Antibody Fv variants against an SRPBCC domain-containing protein

The target was an SRPBCC domain-containing protein from Halobacteria.

Target sequence: MRTIRTAVEIDASPSAVWDVLTDFSSYPAWNPHVPHASGDLRVGEAVDIVVRREGGKDRSMTVTITALEPERRLEWVGKLLSPRLFEGRHTLELEPLGEERTRLVNREELSGVFARFATTDEPERDYEAMNRALKTRVERAPSIA

Starting Fv, with heavy (HC) and light (LC) chains each numbered sequentially: VH: QVQLQESGPGLVKPSETLSLTCTVSGFSDTNFFLHWVRQAPGKGLEWLGVIFDSGVHLYNTPFTSRLTISVDTSKNQFSLKLSSVTAADTAVYYCARGDLVVFYHWGQGTLVTVSS VL: EIVLTQSPDFQSVTPKEKVTITCRASDSVAWFLHWYQQKPDQSPKLLIKHADDPESGIPSRFSGSGSGTDFTLTINSLEAEDAATYYCQQISSDHITFGQGTKLEIK

Modelled complex:
């Protein structure tokens, strides 16, 4: 198993962060790593996402929601062939640091015999970009759109 | 430079077991995936299965009851056994090295004929 | 099982012609669609990986495009050495399959 873990501290409540994370329809407006997500946000349901890497092409995939714990944890899983060969588990966890301060832990766990061949050279870069964009989205005043 | 070479008997009788070996050379990495793919004369390609050098494997569904793929990492040799063969198993058999999704290097292939 | 259907099955072609081969998947394969070239009496050779990423050493006249269910291999200016059979290949969550092949012959 290989784990990629990044984190960011956001000056907002866990509820405010959660509302942005669970609003799939707004992902195109802020999320540089997952610019599209659609489907029923319920545990066990399939969600279609688009994954974007810096300087790369957008890639569509279908994942299954495996955790939806309000204001604490959103998780989804994609697999290829079988979980023994490859499984990617992406987890977004919120840790309250106070009423108006939250730590986001953005983690991906790659498992199966193929896991070490499935990572890019700089996988943290895309997750760090997502973390920064989420922080900006949650903390900024309403857009003058 | 990676080279793959299939070997084994070119003629197998119906109901017997087809047995092939793929020898991998020119590459010292022990962490790789080997696929078996076959091609009936004048037909397209058919994926049979994959094995990682740890012995973890996956077989294509129609073959799960007849197919065995194994590895001897000390010799960089991979084996294919297909039991209870019929004329429908007559094909050129390829081994191919790749990752889980893409086949980067292919052997020359070996024709196996199933006939009385 | 995901079925890959190529079109056309066969085409006679003239050098310098632009040639387009299509591959349609019966269900989405995202970008996990790859193209191989097999010349007569030879093993398959990887041309394009992940729908649109040419393998190292592949001539620039070959390109791939598409995602989801509809994919295209294009040869912008055909050369005589491109006479071969072309296969698309996909991977999904539990199986790998190939298209039936497209054979190109020189007129």
């Amino acid at each position: 198993m290989r784990t990629i873990r990044t984190a960011v501290e956001i000056d907002a409540s866990p509820s405010a962060v959660w509302d942005v994370l669970t609003d799939f329809s707004s992902y195109p407006a802020w999320n540089p790593h997952v610019p599209h997500a659609s489907g029923d946000l319920r545990v066990g349901e399939a969600v279609d996402i688009v994954v974007r890497r810096e300087g790369g092409k957008d890639r569509s995939m279908t994942v299954t929601i495996t955790a939806l714990e309000p204001e604490r944890r959103l998780e989804w899983v994609g697999k290829l062939l079988s979980p023994r060969l490859f499984e990617g588990r992406h987890t977004l966890e919120l840790e309250p640091l106070g009423e108006e301060r939250t730590r986001l832990v953005n983690r991906e766990e790659l498992s199966g015999v193929f896991a070490r061949f499935a990572t890019t050279d700089e996988p943290e870069r895309d997750y760090e970009a997502m973390n920064r964009a989420l922080k900006t989205r949650v903390e900024r005043a309403p857009s003058i759109a | 430079q990676v080279q793959l070479q299939e070997s084994g008997p070119g003629l197998v009788k119906p109901s017997e077991t087809l047995s092939l070996t793929c020898t991998v050379s020119g590459f010292s990495d022990t962490n790789f995936f080997l696929h078996w793919v076959r091609q009936a004369p004048g037909k397209g390609l058919e994926w049979l299965g994959v094995i990682f050098d740890s012995g973890v494997h996956l077989y294509n569904t129609p073959f799960t009851s007849r197919l065995t793929i194994s590895v001897d990492t000390s010799k960089n040799q991979f084996s294919l056994k297909l039991s209870s063969v019929t004329a429908a198993d007559t094909a050129v058999y390829y081994c191919a090295r790749g990752d889980l999704v893409v086949f980067y290097h292919w052997g020359q292939g070996t024709l196996v004929t199933v006939s009385s | 099982e995901i079925v890959l259907t190529q079109s056309p099955d066969f085409q006679s072609v003239t050098p310098k012609e632009k040639v387009t081969i299509t591959c349609r998947a019966s269900d989405s394969v995202a970008w996990f669609l790859h193209w191989y070239q097999q010349k007569p009496d030879q093993s398959p050779k990887l041309l394009i990986k992940h729908a649109d990423d040419p393998e190292s050493g592949i001539p620039s006249r070959f390109s791939g495009s598409g995602s989801g269910t509809d994919f295209t291999l294009t040869i912008n200016s055909l050369e005589a050495e491109d006479a071969a059979t072309y296969y698309c290949q996909q991977i999904s969550s539990d199986h790998i399959t190939f298209g039936q092949g497209t054979k190109l012959e020189i007129k």

Every structure, gain and loss described here was estimated by computation, and none was measured.

1. LC D52E, in CDR-L2, was predicted to be deleterious relative to the starting design, which remained the incumbent. The aspartate had formed a salt bridge with target K57, whereas the mutant could not be placed reliably on the target. Glutamate keeps the charge but adds a methylene, so the reach of the carboxylate may have mattered here.

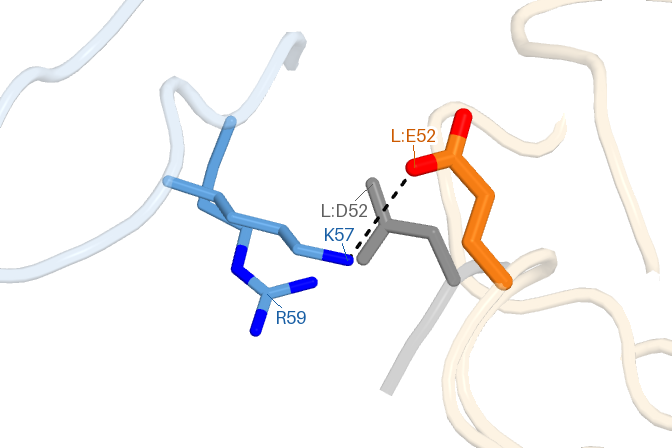
LC D52E beside target K57 and R59, with the old side chain in gray, the new one in orange and target residues in blue. Throughout, dashed lines are the polar contacts of just the one model drawn; the description keeps to bonds found in a majority of the models.

2. The CDR-H1 swap HC F33N was also predicted to be deleterious. The phenylalanine had rested against target V113, F114 and F117, a hydrophobic patch running from a loop into a helix. With asparagine, no dependable binding mode emerged. A small polar amide was presumably a poor substitute for a ring that covered this nonpolar surface.

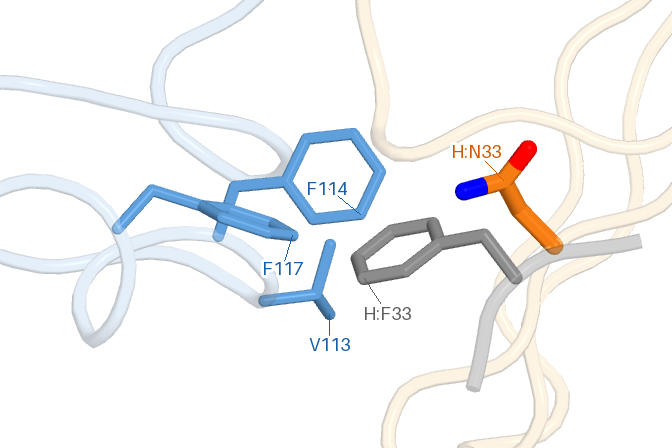
HC F33N with target V113, F114 and F117.

3. For LC H95M, in CDR-L3, the prediction was deleterious. The histidine had only grazed target L81, yet the mutant's position on the target was uncertain. So slight a contact did not explain the result, although the histidine may have helped to shape its own loop.

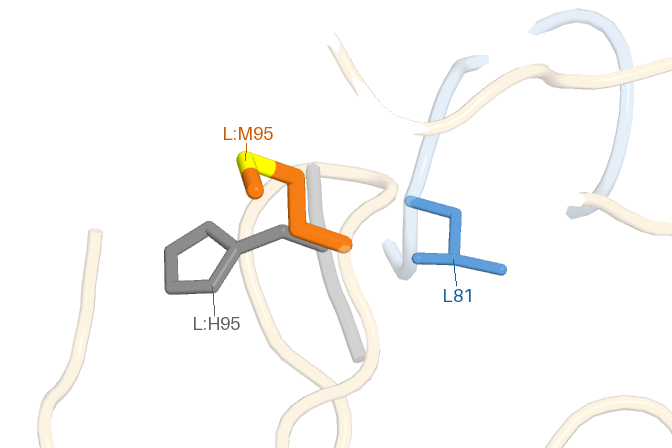
LC H95M near target L81, with the mutant laid onto the earlier design's pose.

4. LC A30Y, in CDR-L1, was predicted to be deleterious. The alanine had lain against target S60, on a strand, and the tyrosine mutant yielded no trustworthy complex. A large ring may have been hard to accommodate where a methyl group had sat.

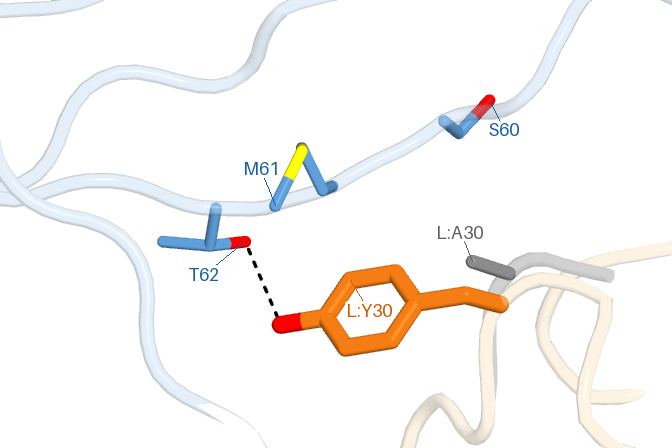
LC A30Y alongside target S60, M61 and T62.

5. LC D52S drew a deleterious prediction. Serine lacks the charge needed for the aspartate's salt bridge to target K57, and the mutant's placement was unreliable. Taken with the glutamate result, this suggested that the position needed both a negative charge and the particular geometry of aspartate.

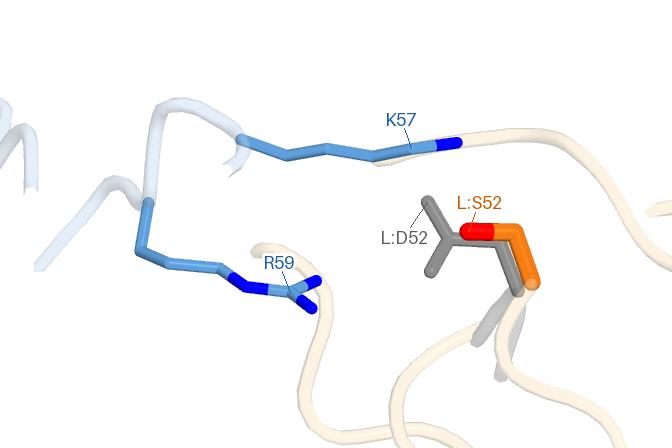
LC D52S near target K57 and R59, with the mutant superimposed on the earlier design's pose.

6. In CDR-L3, LC I91P was predicted to be deleterious, leaving the starting design in place. The isoleucine had packed against target L80 and L81; no convincing arrangement was found with proline. Proline offers less hydrophobic reach, restricts the backbone and removes an amide hydrogen, any of which could have disturbed the fit against these leucines.

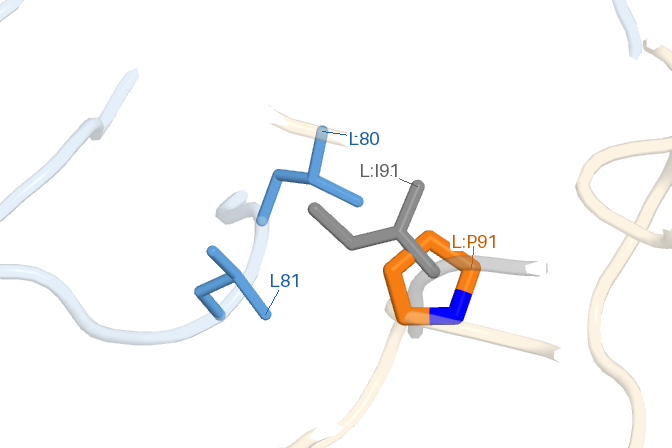
LC I91P with target L80 and L81.

7. HC L58Q, in CDR-H2, was predicted to be strongly beneficial, and this mutant became the incumbent. Leucine had contacted target L81 and L85, and glutamine kept only L85. Around it, framework HC W47 met target L81, HC V56 reached target L85, and LC S93 gained a backbone hydrogen bond to target K79, while HC L100 lost target L81. The benefit plausibly came from this repacking, since the glutamine showed no hydrogen bond of its own to the target.

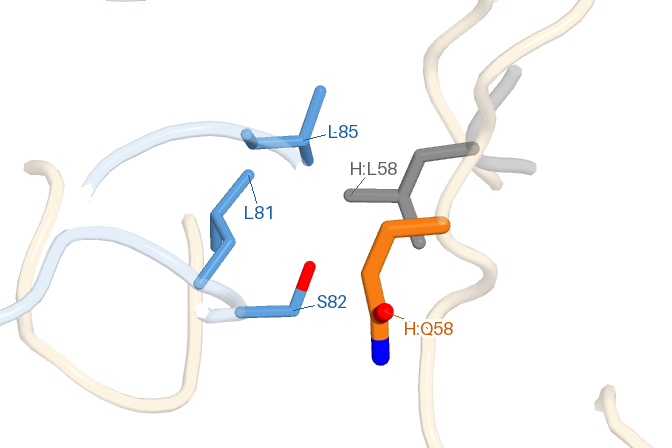
HC L58Q beside target L81, S82 and L85.

8. Against the new incumbent, LC A30R was predicted to be deleterious. Arginine retained the alanine's contact with target S60 and added M61, while HC N31 came against target F117. The extra contacts did not account for the decline. As with tyrosine, bulk may have been the problem, perhaps compounded by a positive charge near target R59.

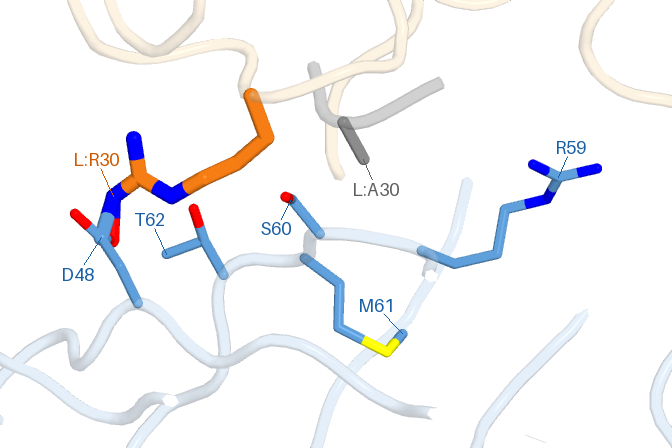
LC A30R among target D48, R59, S60, M61 and T62.

9. A strongly deleterious effect was predicted for HC L100R, in CDR-H3. The leucine had nestled among target L80, L85 and F114, linking two hydrophobic stretches of the site. The arginine mutant had no well-defined placement, probably because burying a charged group among those side chains carried a steep desolvation cost.

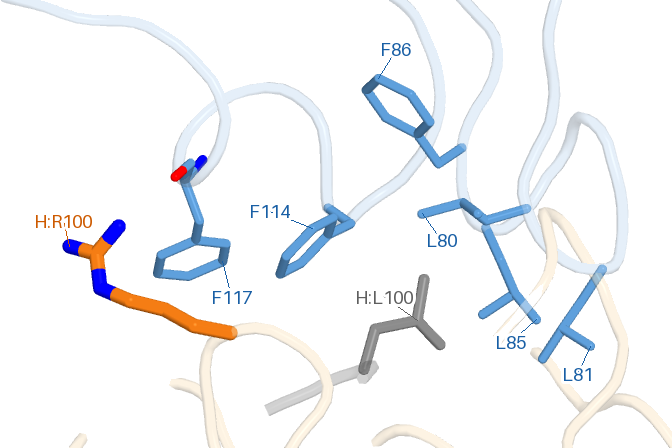
HC L100R laid onto the earlier design's pose, with target L80, L81, L85, F86, F114 and F117.

10. HC V56S, in CDR-H2, was predicted to be strongly deleterious. The valine had touched target R84, L85 and V113, and without it the complex could not be modelled with confidence. Serine is smaller and polar, so it likely failed to supply the nonpolar surface that had bridged these two target loops.

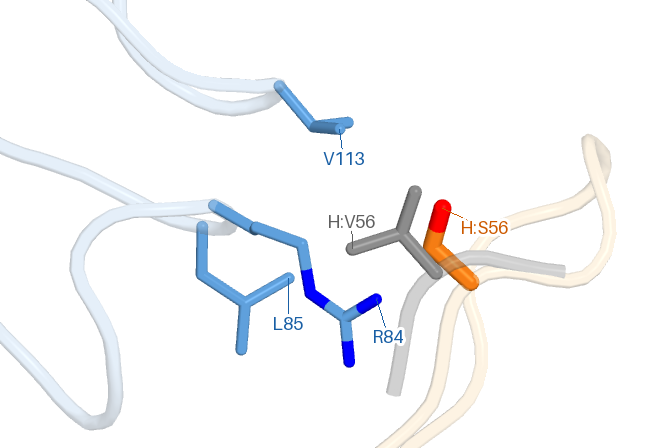
HC V56S with target R84, L85 and V113.

11. The prediction for LC I96G, in CDR-L3, was strongly deleterious. Isoleucine had packed against target L81, which glycine scarcely reached. LC A30, I91 and S93 also lost their packing against target S60, L80 and K79, respectively, and new contacts from HC N31 and F52 to target F117 did not compensate. Removing the side chain probably left a gap and loosened the loop.

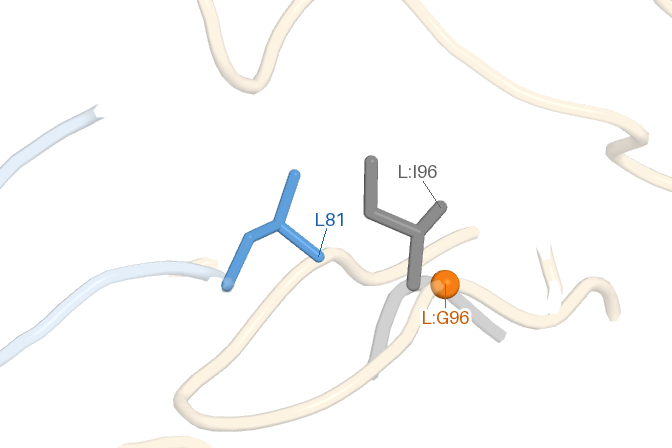
LC I96G next to target L81.

12. LC A51E, in CDR-L2, was predicted to be beneficial and was carried forward with HC L58Q. Alanine had made no consistent target contact, and glutamate only brushed target K57. Meanwhile LC W31 gained target L80 and F86, as LC F32 lost target L80 and LC A30 eased away from target S60. An added negative charge may have suited the basic patch at target K57 and R59, though the tryptophan's new packing could also have contributed.

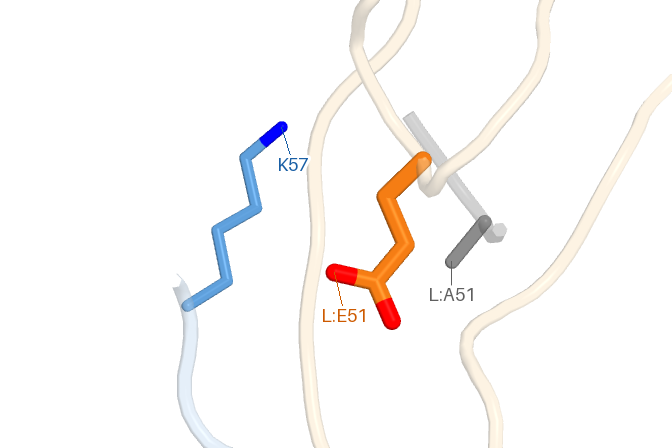
LC A51E next to target K57.

13. LC W31E, in CDR-L1, was predicted to be strongly deleterious. In the incumbent, the tryptophan had spread across target R59, L80, F86, F114 and A118. Glutamate instead formed a hydrogen bond to target S82 and a salt bridge with target R84, with the Fv sitting in a different pose. Those polar links apparently could not replace the broad indole surface, which may have anchored the earlier orientation.

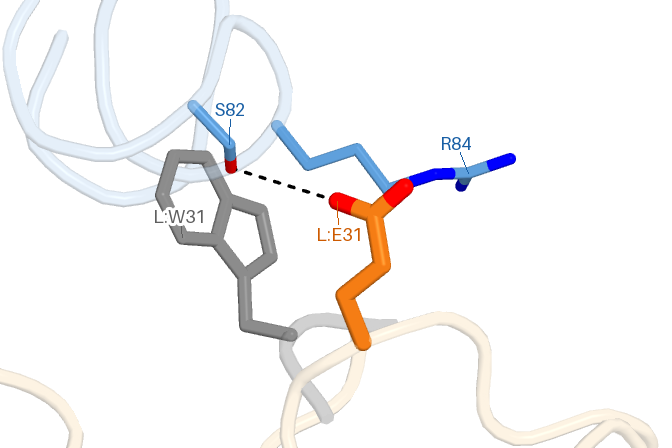
LC W31E with target S82 and R84, the old binder laid onto the new pose.

14. LC A30V received a beneficial prediction and joined the two swaps already in the incumbent. Alanine had by then made only glancing contact with target R59, S60 and L80, and valine merely skimmed S60. The larger changes were next door: LC V29 settled against target D48 and M61, and LC W31 exchanged its packing against target R59 for a backbone hydrogen bond. Farther away, LC S93 lost its packing against target K79. A compact branched residue may have positioned CDR-L1 favorably without the bulk of tyrosine or arginine, though those were tried in earlier backgrounds.

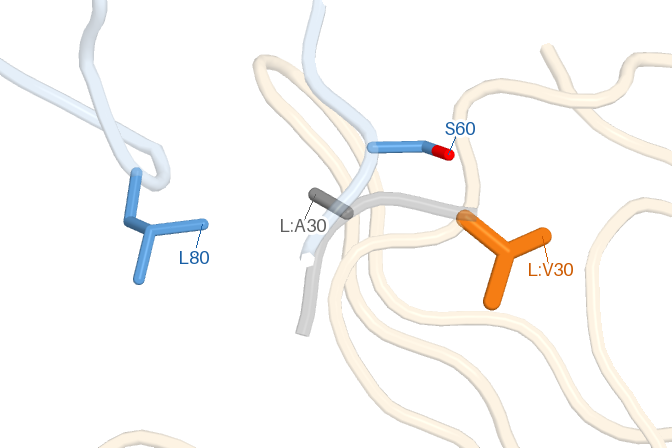
LC A30V beside target S60 and L80.

15. HC L100S was predicted to be strongly deleterious. Of the leucine's partners, target L80, L85 and F114, serine kept only F114. HC N31 also lost a hydrogen bond to target R116, and HC V56 and D99 parted from target L85 and F114, respectively. Since both a small polar residue and a long charged one fared badly, the position appeared to need hydrophobic bulk.

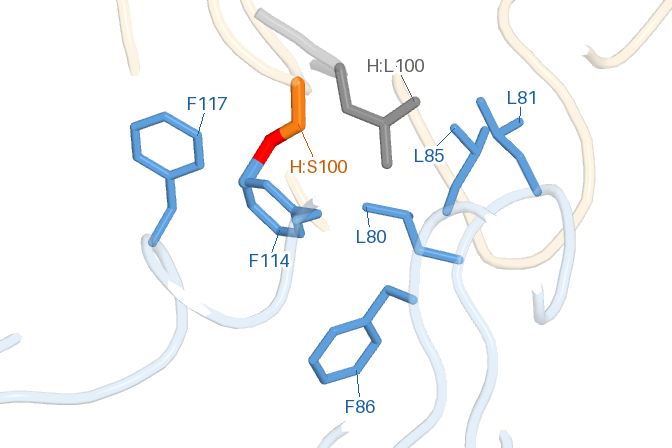
HC L100S among target L80, L81, L85, F86, F114 and F117.

16. For LC S93Y, in CDR-L3, the predicted effect was deleterious, and the incumbent stood. Serine had hydrogen bonded to target K79 through both its side chain and its backbone, and had paired backbone to backbone with target L81. Tyrosine kept the bonds made by its backbone and leaned on target T62, but lost the others. The salt bridge from LC D94 to target K79 also disappeared, as did the packing of LC W31 against that lysine. The small hydroxyl seemed to support a polar network that the ring could not.

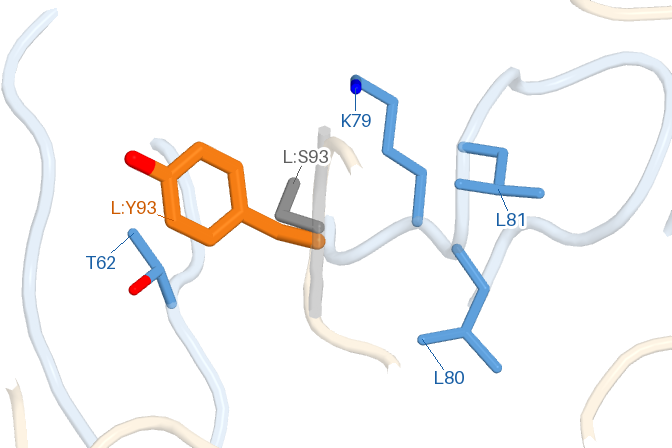
LC S93Y with target T62, K79, L80 and L81.

The best design overall was mutant 14, carrying HC L58Q, LC A51E and LC A30V. It was predicted to be far better than the start, and its interface was modelled with confidence.

Final Fv: VH: QVQLQESGPGLVKPSETLSLTCTVSGFSDTNFFLHWVRQAPGKGLEWLGVIFDSGVHQYNTPFTSRLTISVDTSKNQFSLKLSSVTAADTAVYYCARGDLVVFYHWGQGTLVTVSS VL: EIVLTQSPDFQSVTPKEKVTITCRASDSVVWFLHWYQQKPDQSPKLLIKHEDDPESGIPSRFSGSGSGTDFTLTINSLEAEDAATYYCQQISSDHITFGQGTKLEIK

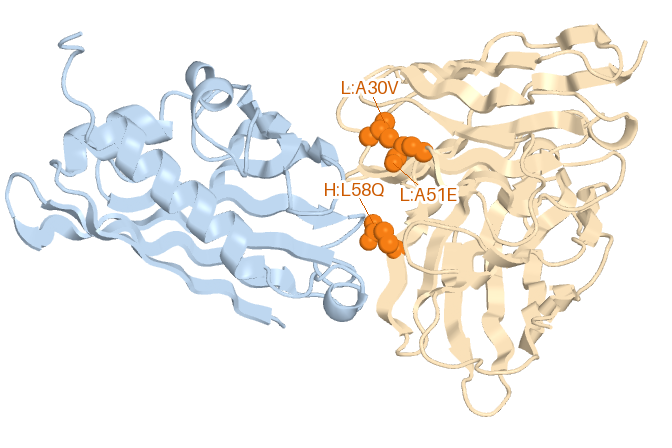
The whole final complex, with the target in pale blue, the binder in pale orange and the side chains that differ from the start as orange spheres.

The predictions favored a binder that covered target L80, L81, L85, F86, V113 and F114 with hydrophobic side chains. That meant aromatic rings at HC F33 and LC W31, and branched aliphatic residues at HC V56, HC L100, LC I91 and LC I96. HC position 58 was the exception: glutamine was much preferred to leucine, and in the final model it lay against target L81, as did HC W47.

Around that core, the models favored acidic partners for the target's basic residues. In the final complex, LC D52 paired with target K57, LC E51 with target K57 and R59, and LC D94 with target K79, which also took hydrogen bonds from the small LC S93. LC D94 was never varied, so its value was inferred from contacts alone. At LC position 30, compact valine did best among the residues tried.

The predictions argued against polar or charged swaps at HC positions 33, 56 and 100 and LC position 31, and against proline at LC 91, methionine at LC 95 and glycine at LC 96. They also disfavored lengthening or neutralizing LC D52, and placing large side chains at LC 30 or 93, even when those side chains reached additional target residues.